# Tuning a nanobody against an Xcc1710-like protein

The target is an Xcc1710-like domain-containing protein from Pseudomonadota, possibly a single domain of it.

Target sequence: MKLHLDSTAGQYAFTSYGDGYVLVNGQRHERNLLVLPDRLQPDWLIGGFEDLTGAHFEALLQFAPDLVLLGTGSRLRFPQPGLYAGLMTRGIGVEIMDLGAACRTFNFLSAEGRRVAAALII

Starting nanobody, 121 residues: QVQLVESGGGLVQAGGSLRLSCAASGYTSNIHQVGWFRQAPGKEREGVAAMTVRLGLLLYADSVKGRFTISRDKGKNTVYLQMDSLKPEDTATYYCAAIVKDPSGELTQHWGQGTQVTVSS

A model of the two together, with the target as the first chain:
Amino acid sequence: MKLHLDSTAGQYAFTSYGDGYVLVNGQRHERNLLVLPDRLQPDWLIGGFEDLTGAHFEALLQFAPDLVLLGTGSRLRFPQPGLYAGLMTRGIGVEIMDLGAACRTFNFLSAEGRRVAAALII
Amino acid sequence: QVQLVESGGGLVQAGGSLRLSCAASGYTSNIHQVGWFRQAPGKEREGVAAMTVRLGLLLYADSVKGRFTISRDKGKNTVYLQMDSLKPEDTATYYCAAIVKDPSGELTQHWGQGTQVTVSS
């Protein structure tokens, strides 16, 4: 089999996480990060939770996720639902959780073959 | 309109237990996510425990794992927070919050008015 694991095997996973960081496939990230099984995009959001806008969520449509996990950092915080309502009306679920829960849930759902996007505030 | 009313707060000694209730009334047929939050004086409000209805997940802050349990009744009109092994650091106003989806897909966020929990040493 010549198809490498570099882009087609759903190979991104969180290997560790803690206060202010995650490891994706062993690589440390300390800035906000968007992770899909086949894509990793730093700085999907510049700033913190209070800087979220509807445009940040709308931009996630380009990745065609079935589900978005918003990791709100060390604390669970509920964003205004209007910010992500557009995803929900298109049938894309949005689940709000802290950073650690988002990493664990991503790994579980991605391993089941779901196209989940973890949108993390770190 | 959805209204959330918390009850069950009070004064308790460290090591004690309390059970908070969040009674939901009004239109509650499509709750997307519900949870308990707390705010101590001079601190930011933080999530304590939550339920994701679609995924069926129970979420807990690290500071309360193993001590607090979120649950709901079969009618989904009341959500509980069982708080065991309470510490003075758990002293805060506790709020119930829910995200509700109406049939048109519009999401609204609702907060209760809070119930005080004070844990004395």
């Amino acid at each position: 089999m010549k198809l490498h694991l570099d882009s087609t095997a759903g190979q991104y996973a969180f290997t560790s996480y803690g206060d202010g960081y995650v490891l994706v496939n062993g690589q440390r990230h300390e800035r906000n990060l968007l992770v899909l099984p086949d894509r990793l995009q730093p700085d999907w959001l510049i700033g913190g939770f209070e800087d979220l806008t509807g445009a940040h969520f709308e931009a996630l449509l380009q990745f065609a996720p079935d589900l978005v996990l918003l990791g709100t950092g060390s604390r669970l915080r509920f964003p205004q639902p209007g910010l992500y309502a557009g995803l929900m009306t298109r049938g894309i679920g949005v689940e709000i959780m802290d950073l650690g829960a988002a990493c664990r849930t991503f790994n579980f759902l991605s391993a089941e073959g779901r196209r989940v996007a973890a949108a993390l505030i770190i | 309109q959805v209204q959330l009313v918390e009850s069950g707060g009070g004064l308790v000694q460290a090591g004690g237990s309390l059970r908070l209730s969040c009674a939901a009334s009004g239109y509650t047929s499509n709750i997307h996510q519900v949870g308990w939050f707390r705010q101590a004086p001079g601190k930011e409000r933080e999530g304590v425990a939550a339920m994701t209805v679609r995924l069926g997940l129970l979420l807990y802050a690290d500071s309360v794992k193993g001590r607090f349990t979120i649950s709901r009744d079969k009618g989904k009109n009341t959500v509980y927070l069982q708080m065991d092994s309470l510490k003075p650091e758990d002293t805060a106003t506790y709020y119930c919050a829910a995200i509700v989806k109406d049939p048109s897909g519009e999401l609204t966020q609702h907060w209760g008015q809070g119930t005080q929990v004070t844990v004395s040493s």

Numbering is sequential along each chain, without an antibody scheme. The target's site spans a loop bearing Arg75 and Phe78, a strand including Val94 through Met97, and helices bearing Pro81, Met88 and Thr105.

All structures and outcomes here are computed predictions, not measurements. Each trial changes the template, meaning the best nanobody so far.

## Trial 1

Problem: How does a variant with asparagine in place of His32 and leucine in place of Ile99 fare against the template?

Solution: It is predicted to fare far worse. In CDR1, His32 rests against target Met88 and hydrogen-bonds to the backbone of target Val94. The shorter asparagine keeps neither interaction. In CDR3, leucine retains target Phe78 but loses Pro81, suggesting that side-chain branching matters here.

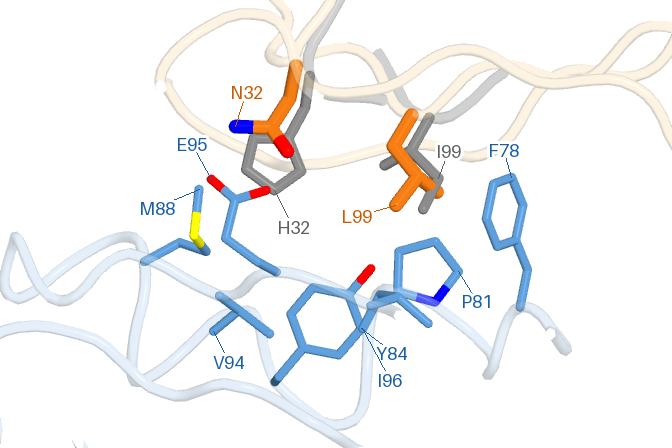
Changes at 32 and 99, with old side chains gray, new ones orange, and target residues including Phe78, Pro81 and Met88 blue. Here and below, any dashes link polar atoms that lie close in one sampled model; the discussion ignores those that don't recur across predictions.

## Trial 2

Problem: With alanine in place of His32 and tryptophan in place of Gln33, does the binder hold on any differently?

Solution: Yes, its predicted hold is far weaker, and no reliable binding arrangement emerges. These CDR1 residues originally hydrogen-bond to the target backbone at Val94 and Ile96. Alanine's side chain cannot do that, and tryptophan may be too bulky to substitute for glutamine.

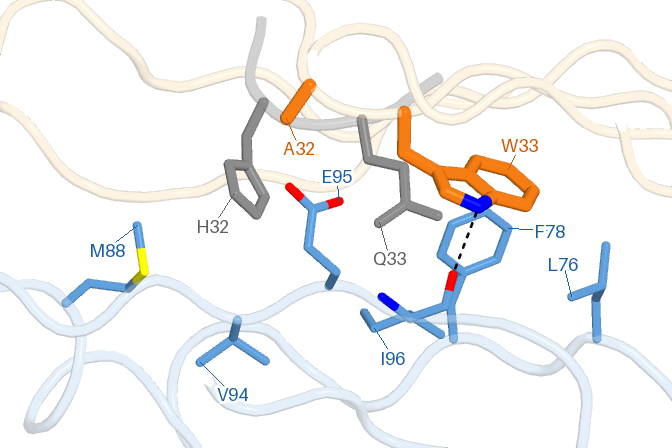
Alanine at 32 and tryptophan at 33, with target Phe78, Val94 and Ile96.

## Trial 3

Problem: Can tyrosine in place of Gly105, with glycine in place of Leu107, be regarded as beneficial?

Solution: No, the pair is predicted to be highly detrimental. In CDR3, Gly105 has no lasting target contact, while Leu107 covers target Pro81, Ala85 and Met88. The variant cannot be placed with confidence, perhaps because glycine leaves that nonpolar patch uncovered.

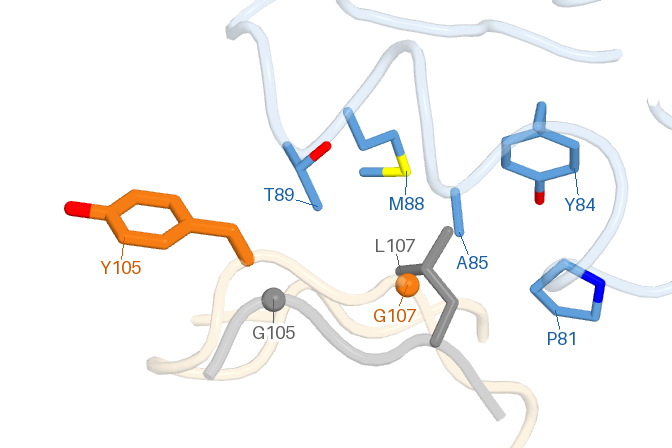
Tyrosine at 105 and glycine at 107, with target Pro81, Ala85 and Met88.

## Trial 4

Problem: Would tyrosine in place of Arg54 and valine in place of Leu55 give a better binder?

Solution: No, a far worse one is predicted. In CDR2, Arg54 only grazes the target, but Leu55 lies against target Leu67 and Glu95. Valine may be too short or tyrosine too large, though the variant's placement is too uncertain to tell.

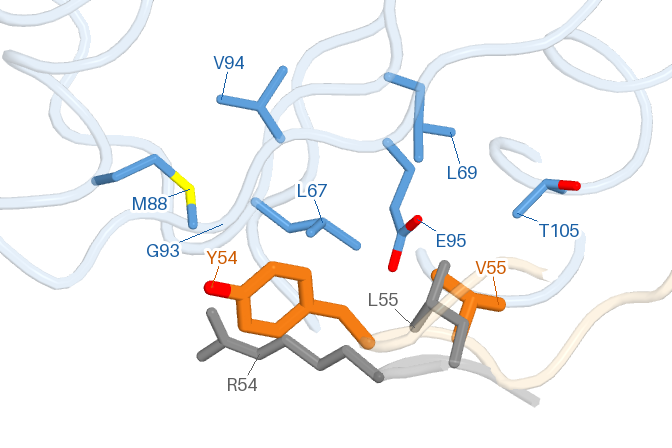
Tyrosine at 54 and valine at 55, with target Leu67, Gly93 and Glu95.

## Trial 5

Problem: What is the expected outcome of leucine in place of His32 and glycine in place of Leu57?

Solution: Binding is likely much impaired, with no dependable model of the complex. Leucine cannot reproduce the hydrogen bond from His32 to target Val94, and glycine removes the CDR2 side chain that meets target Thr105. Either loss could contribute.

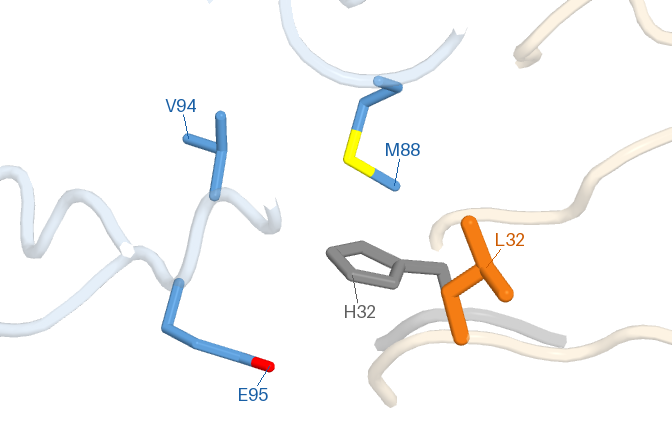
Leucine at 32, with target Met88, Val94 and Glu95.

## Trial 6

Problem: In which direction do tryptophan in place of Leu59 and proline in place of Ile99 push binding?

Solution: Sharply downward, in a prediction that leaves the binder's position unresolved. Leu59 in CDR2 touches target Met97, and Ile99 fits against target Phe78 and Pro81. Tryptophan might crowd the first contact, while proline might distort the backbone supporting the others.

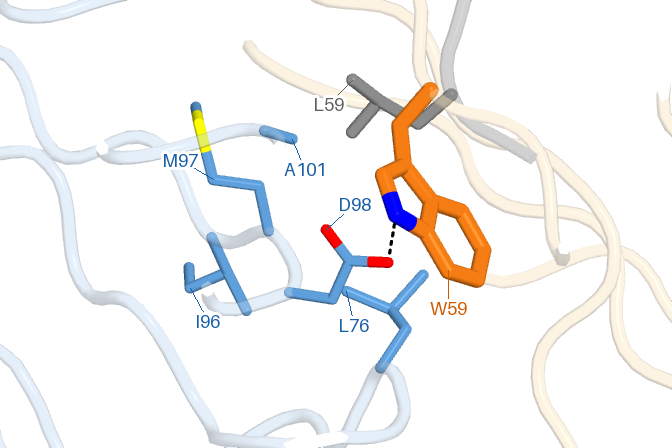
Tryptophan at 59, with target Met97, Asp98 and Ala101.

## Trial 7

Problem: How does the binder fare with isoleucine in place of Leu59 and isoleucine in place of Lys101?

Solution: It is predicted to fare better, and this variant becomes the template. Ile59 keeps target Met97 and adds Ala101. In CDR3, Lys101 has no consistent partner, whereas the uncharged isoleucine brushes target Met88, plausibly suiting that nonpolar surface. Elsewhere, target Glu95 gains a contact with binder Gln33 and a salt bridge with binder Arg54. Neither change can be credited alone.

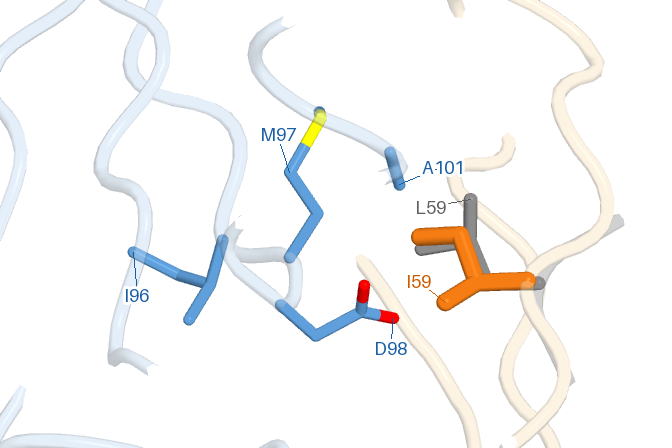
Isoleucine at 59, with target Met97 and Ala101.

## Trial 8

Problem: If we put tyrosine in place of Ile99 and tryptophan in place of Gln109, does the binder's hold change?

Solution: Yes, it is expected to lose much of its hold. Ile99 meets target Phe78, while Gln109, also in CDR3, touches target Pro81 and hydrogen-bonds to the backbone of target Pro79. Two large aromatic side chains may overfill this region, but there is no trustworthy structure to confirm it.

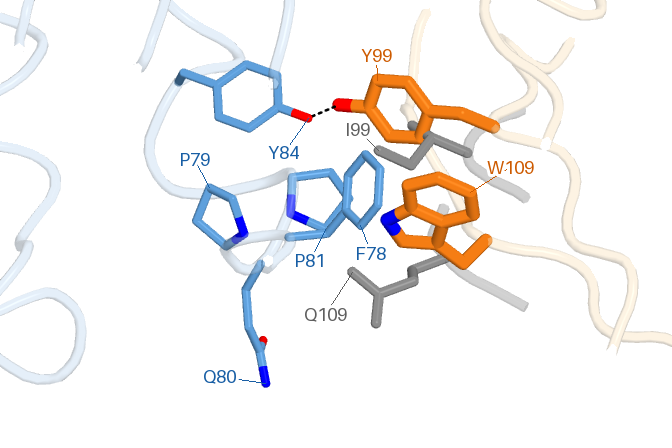
Tyrosine at 99 and tryptophan at 109, with target Phe78, Pro79 and Pro81.

## Trial 9

Problem: Is leucine in place of Arg54, with leucine in place of Ile59, beneficial for engaging the target?

Solution: Yes, a benefit is predicted. Leu54 gives up arginine's salt bridge to target Glu95, but nestles against that residue and target Gly93. Glu95 now hydrogen-bonds to binder Thr52 and the backbones of Leu54 and Leu55, which may more than repay the lost charge pair. Leu59, the original residue, keeps target Met97 but releases Ala101, and binder Gln33 trades its contact with target Glu95 for Phe78. The template now carries Leu54 and Ile101.

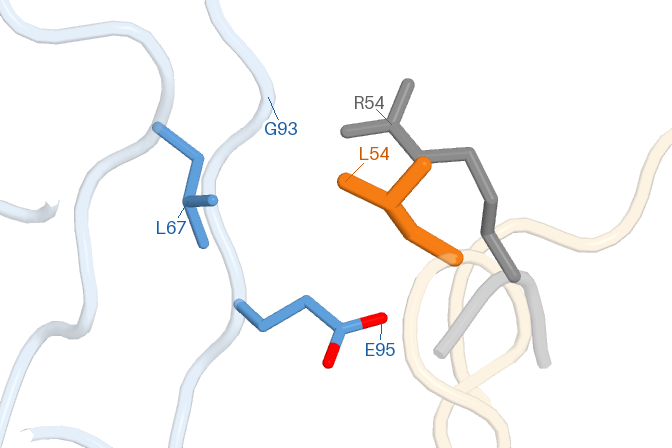
Leucine at 54, with target Leu67, Gly93 and Glu95.

## Trial 10

Problem: Would ordering tyrosine in place of Gln33 and valine in place of Ile99 give a better binder?

Solution: No, the prediction is a far worse binder. Tyrosine still meets target Phe78 and Ile96 but lacks glutamine's hydrogen bond to the target backbone. The smaller valine keeps target Pro81 and loses Phe78. Some framework contacts with target Arg75 and Leu76 also disappear, suggesting a wider shift.

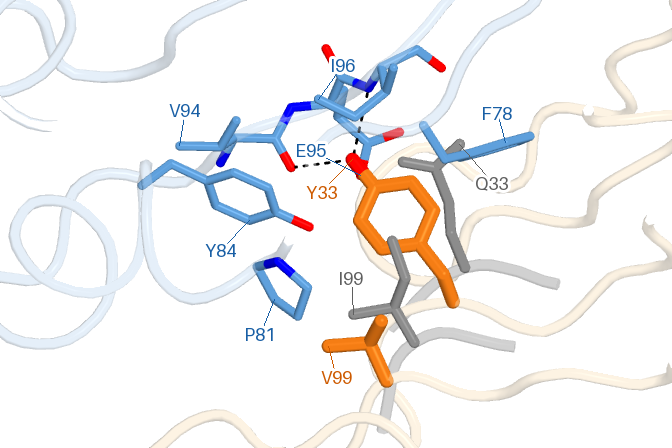
Tyrosine at 33 and valine at 99, with target Phe78, Pro81 and Ile96.

## Trial 11

Problem: What outcome is expected from lysine in place of Ile101 and serine in place of Pro103?

Solution: Binding is likely greatly impaired. Lysine forfeits a faint contact with target Met88, and neither residue at 103 steadily touches the target, so local contacts explain little. Losing proline may loosen CDR3. Farther away, binder Glu46 leaves target Arg75, and binder Leu57 leaves target Thr105.

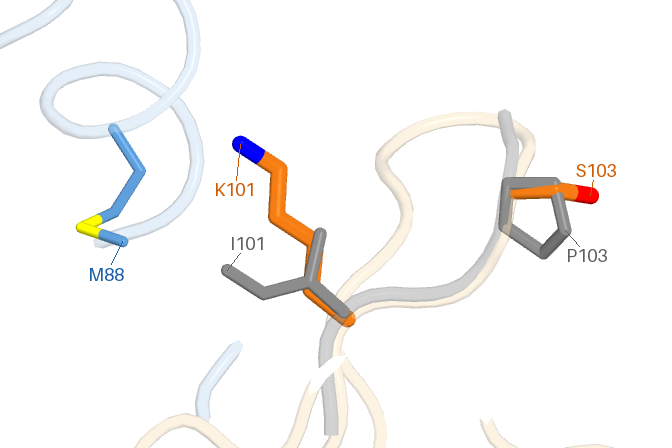
Lysine at 101 and serine at 103, with target Met88.

## Trial 12

Problem: Which way do proline in place of Gln33 and glycine in place of Val53 push binding?

Solution: Predicted binding goes steeply downward, and no convincing complex emerges. Proline cannot supply the hydrogen bond from Gln33 to target Ile96. Val53 only skims target Glu95, so any harm from glycine may come from a floppier CDR2.

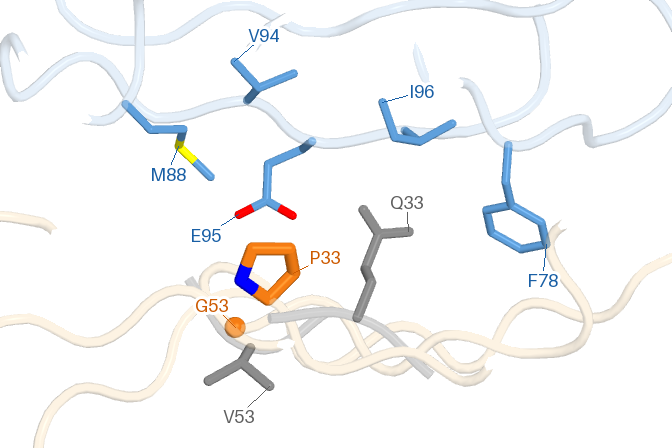
Proline at 33 and glycine at 53, with target Phe78, Glu95 and Ile96.

## Trial 13

Problem: How does phenylalanine in place of both Leu59 and Ile101 compare with the template?

Solution: It fares far worse in the prediction. Phe59 keeps target Met97 and adds Ala101, and Phe101 presses against target Met88, which isoleucine only brushes. However, binder Thr52 loses its hydrogen bond to target Glu95, and binder Glu44 and Leu54 lose packing against target Arg75 and Gly93, respectively. The rings may gain local contact at the expense of overall fit.

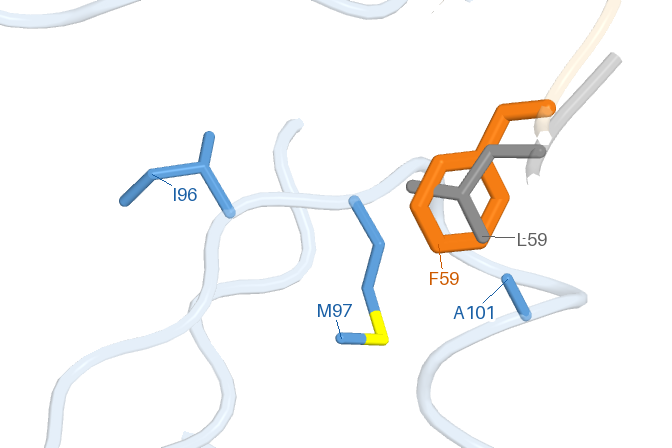
Phenylalanine at 59, with target Ile96, Met97 and Ala101.

## Trial 14

Problem: With histidine in place of Thr52 and methionine in place of Leu55, does the binder hold on differently?

Solution: Yes, its modelled hold is much weaker. His52 still hydrogen-bonds to target Glu95 and also reaches Ile96 and Met97. But Met55 lacks leucine's contacts with target Leu67 and Leu109, Leu54 loses its packing, and both positions lose their backbone hydrogen bonds to target Glu95. This suggests that CDR2 is unseated.

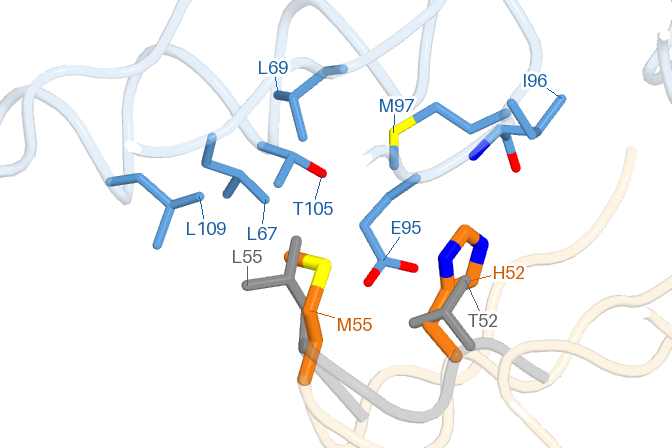
Histidine at 52 and methionine at 55, with target Leu67, Glu95 and Leu109.

## Trial 15

Problem: Can isoleucine in place of Val53, with proline in place of Leu57, be considered beneficial?

Solution: No, it is predicted to be strongly detrimental, leaving the binding geometry uncertain. Val53 hardly reaches the target, whereas Leu57 lies across target Met97 and Thr105. Proline may sacrifice that packing and bend CDR2, though isoleucine could contribute too.

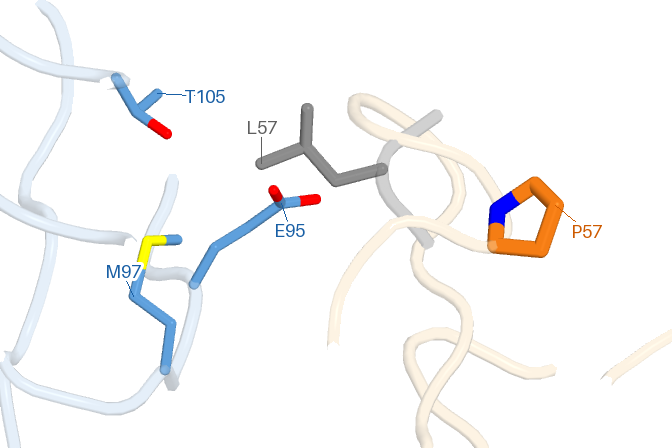
Proline at 57, overlaid on the template's pose, with target Glu95, Met97 and Thr105.

## What this target wants

The best design has leucine in place of Arg54 and isoleucine in place of Lys101, and is predicted to bind far better than the start.

Final sequence: QVQLVESGGGLVQAGGSLRLSCAASGYTSNIHQVGWFRQAPGKEREGVAAMTVLLGLLLYADSVKGRFTISRDKGKNTVYLQMDSLKPEDTATYYCAAIVIDPSGELTQHWGQGTQVTVSS

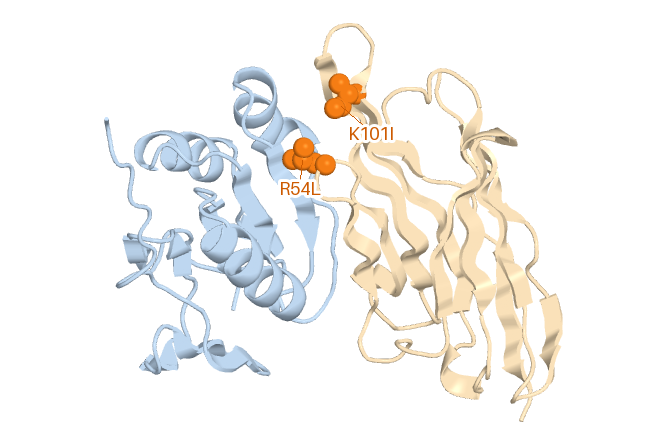
The final complex, with the target pale blue, the binder pale orange and side chains differing from the start as orange spheres.

Because changes come in pairs, preferences at single positions are inferences. The predictions favor polar His32 and Gln33, which hydrogen-bond to the target strand's backbone, and a CDR2 that engages target Glu95 through small, polar Thr52 and its own backbone. Leucines at 54, 55, 57 and 59 cover the neighboring surface.

They also favor nonpolar Phe37, Ala97 and Ile99 around target Phe78, Leu107 and Ile101 toward target Met88, and Gln109 beside target Pro81. Acidic Glu44 in the framework pairs with target Arg75.

The predictions argue against adding aromatic bulk or proline at these contacts, trimming packed leucines, or giving up hydrogen bonds to the target strand, even in exchange for extra local contact.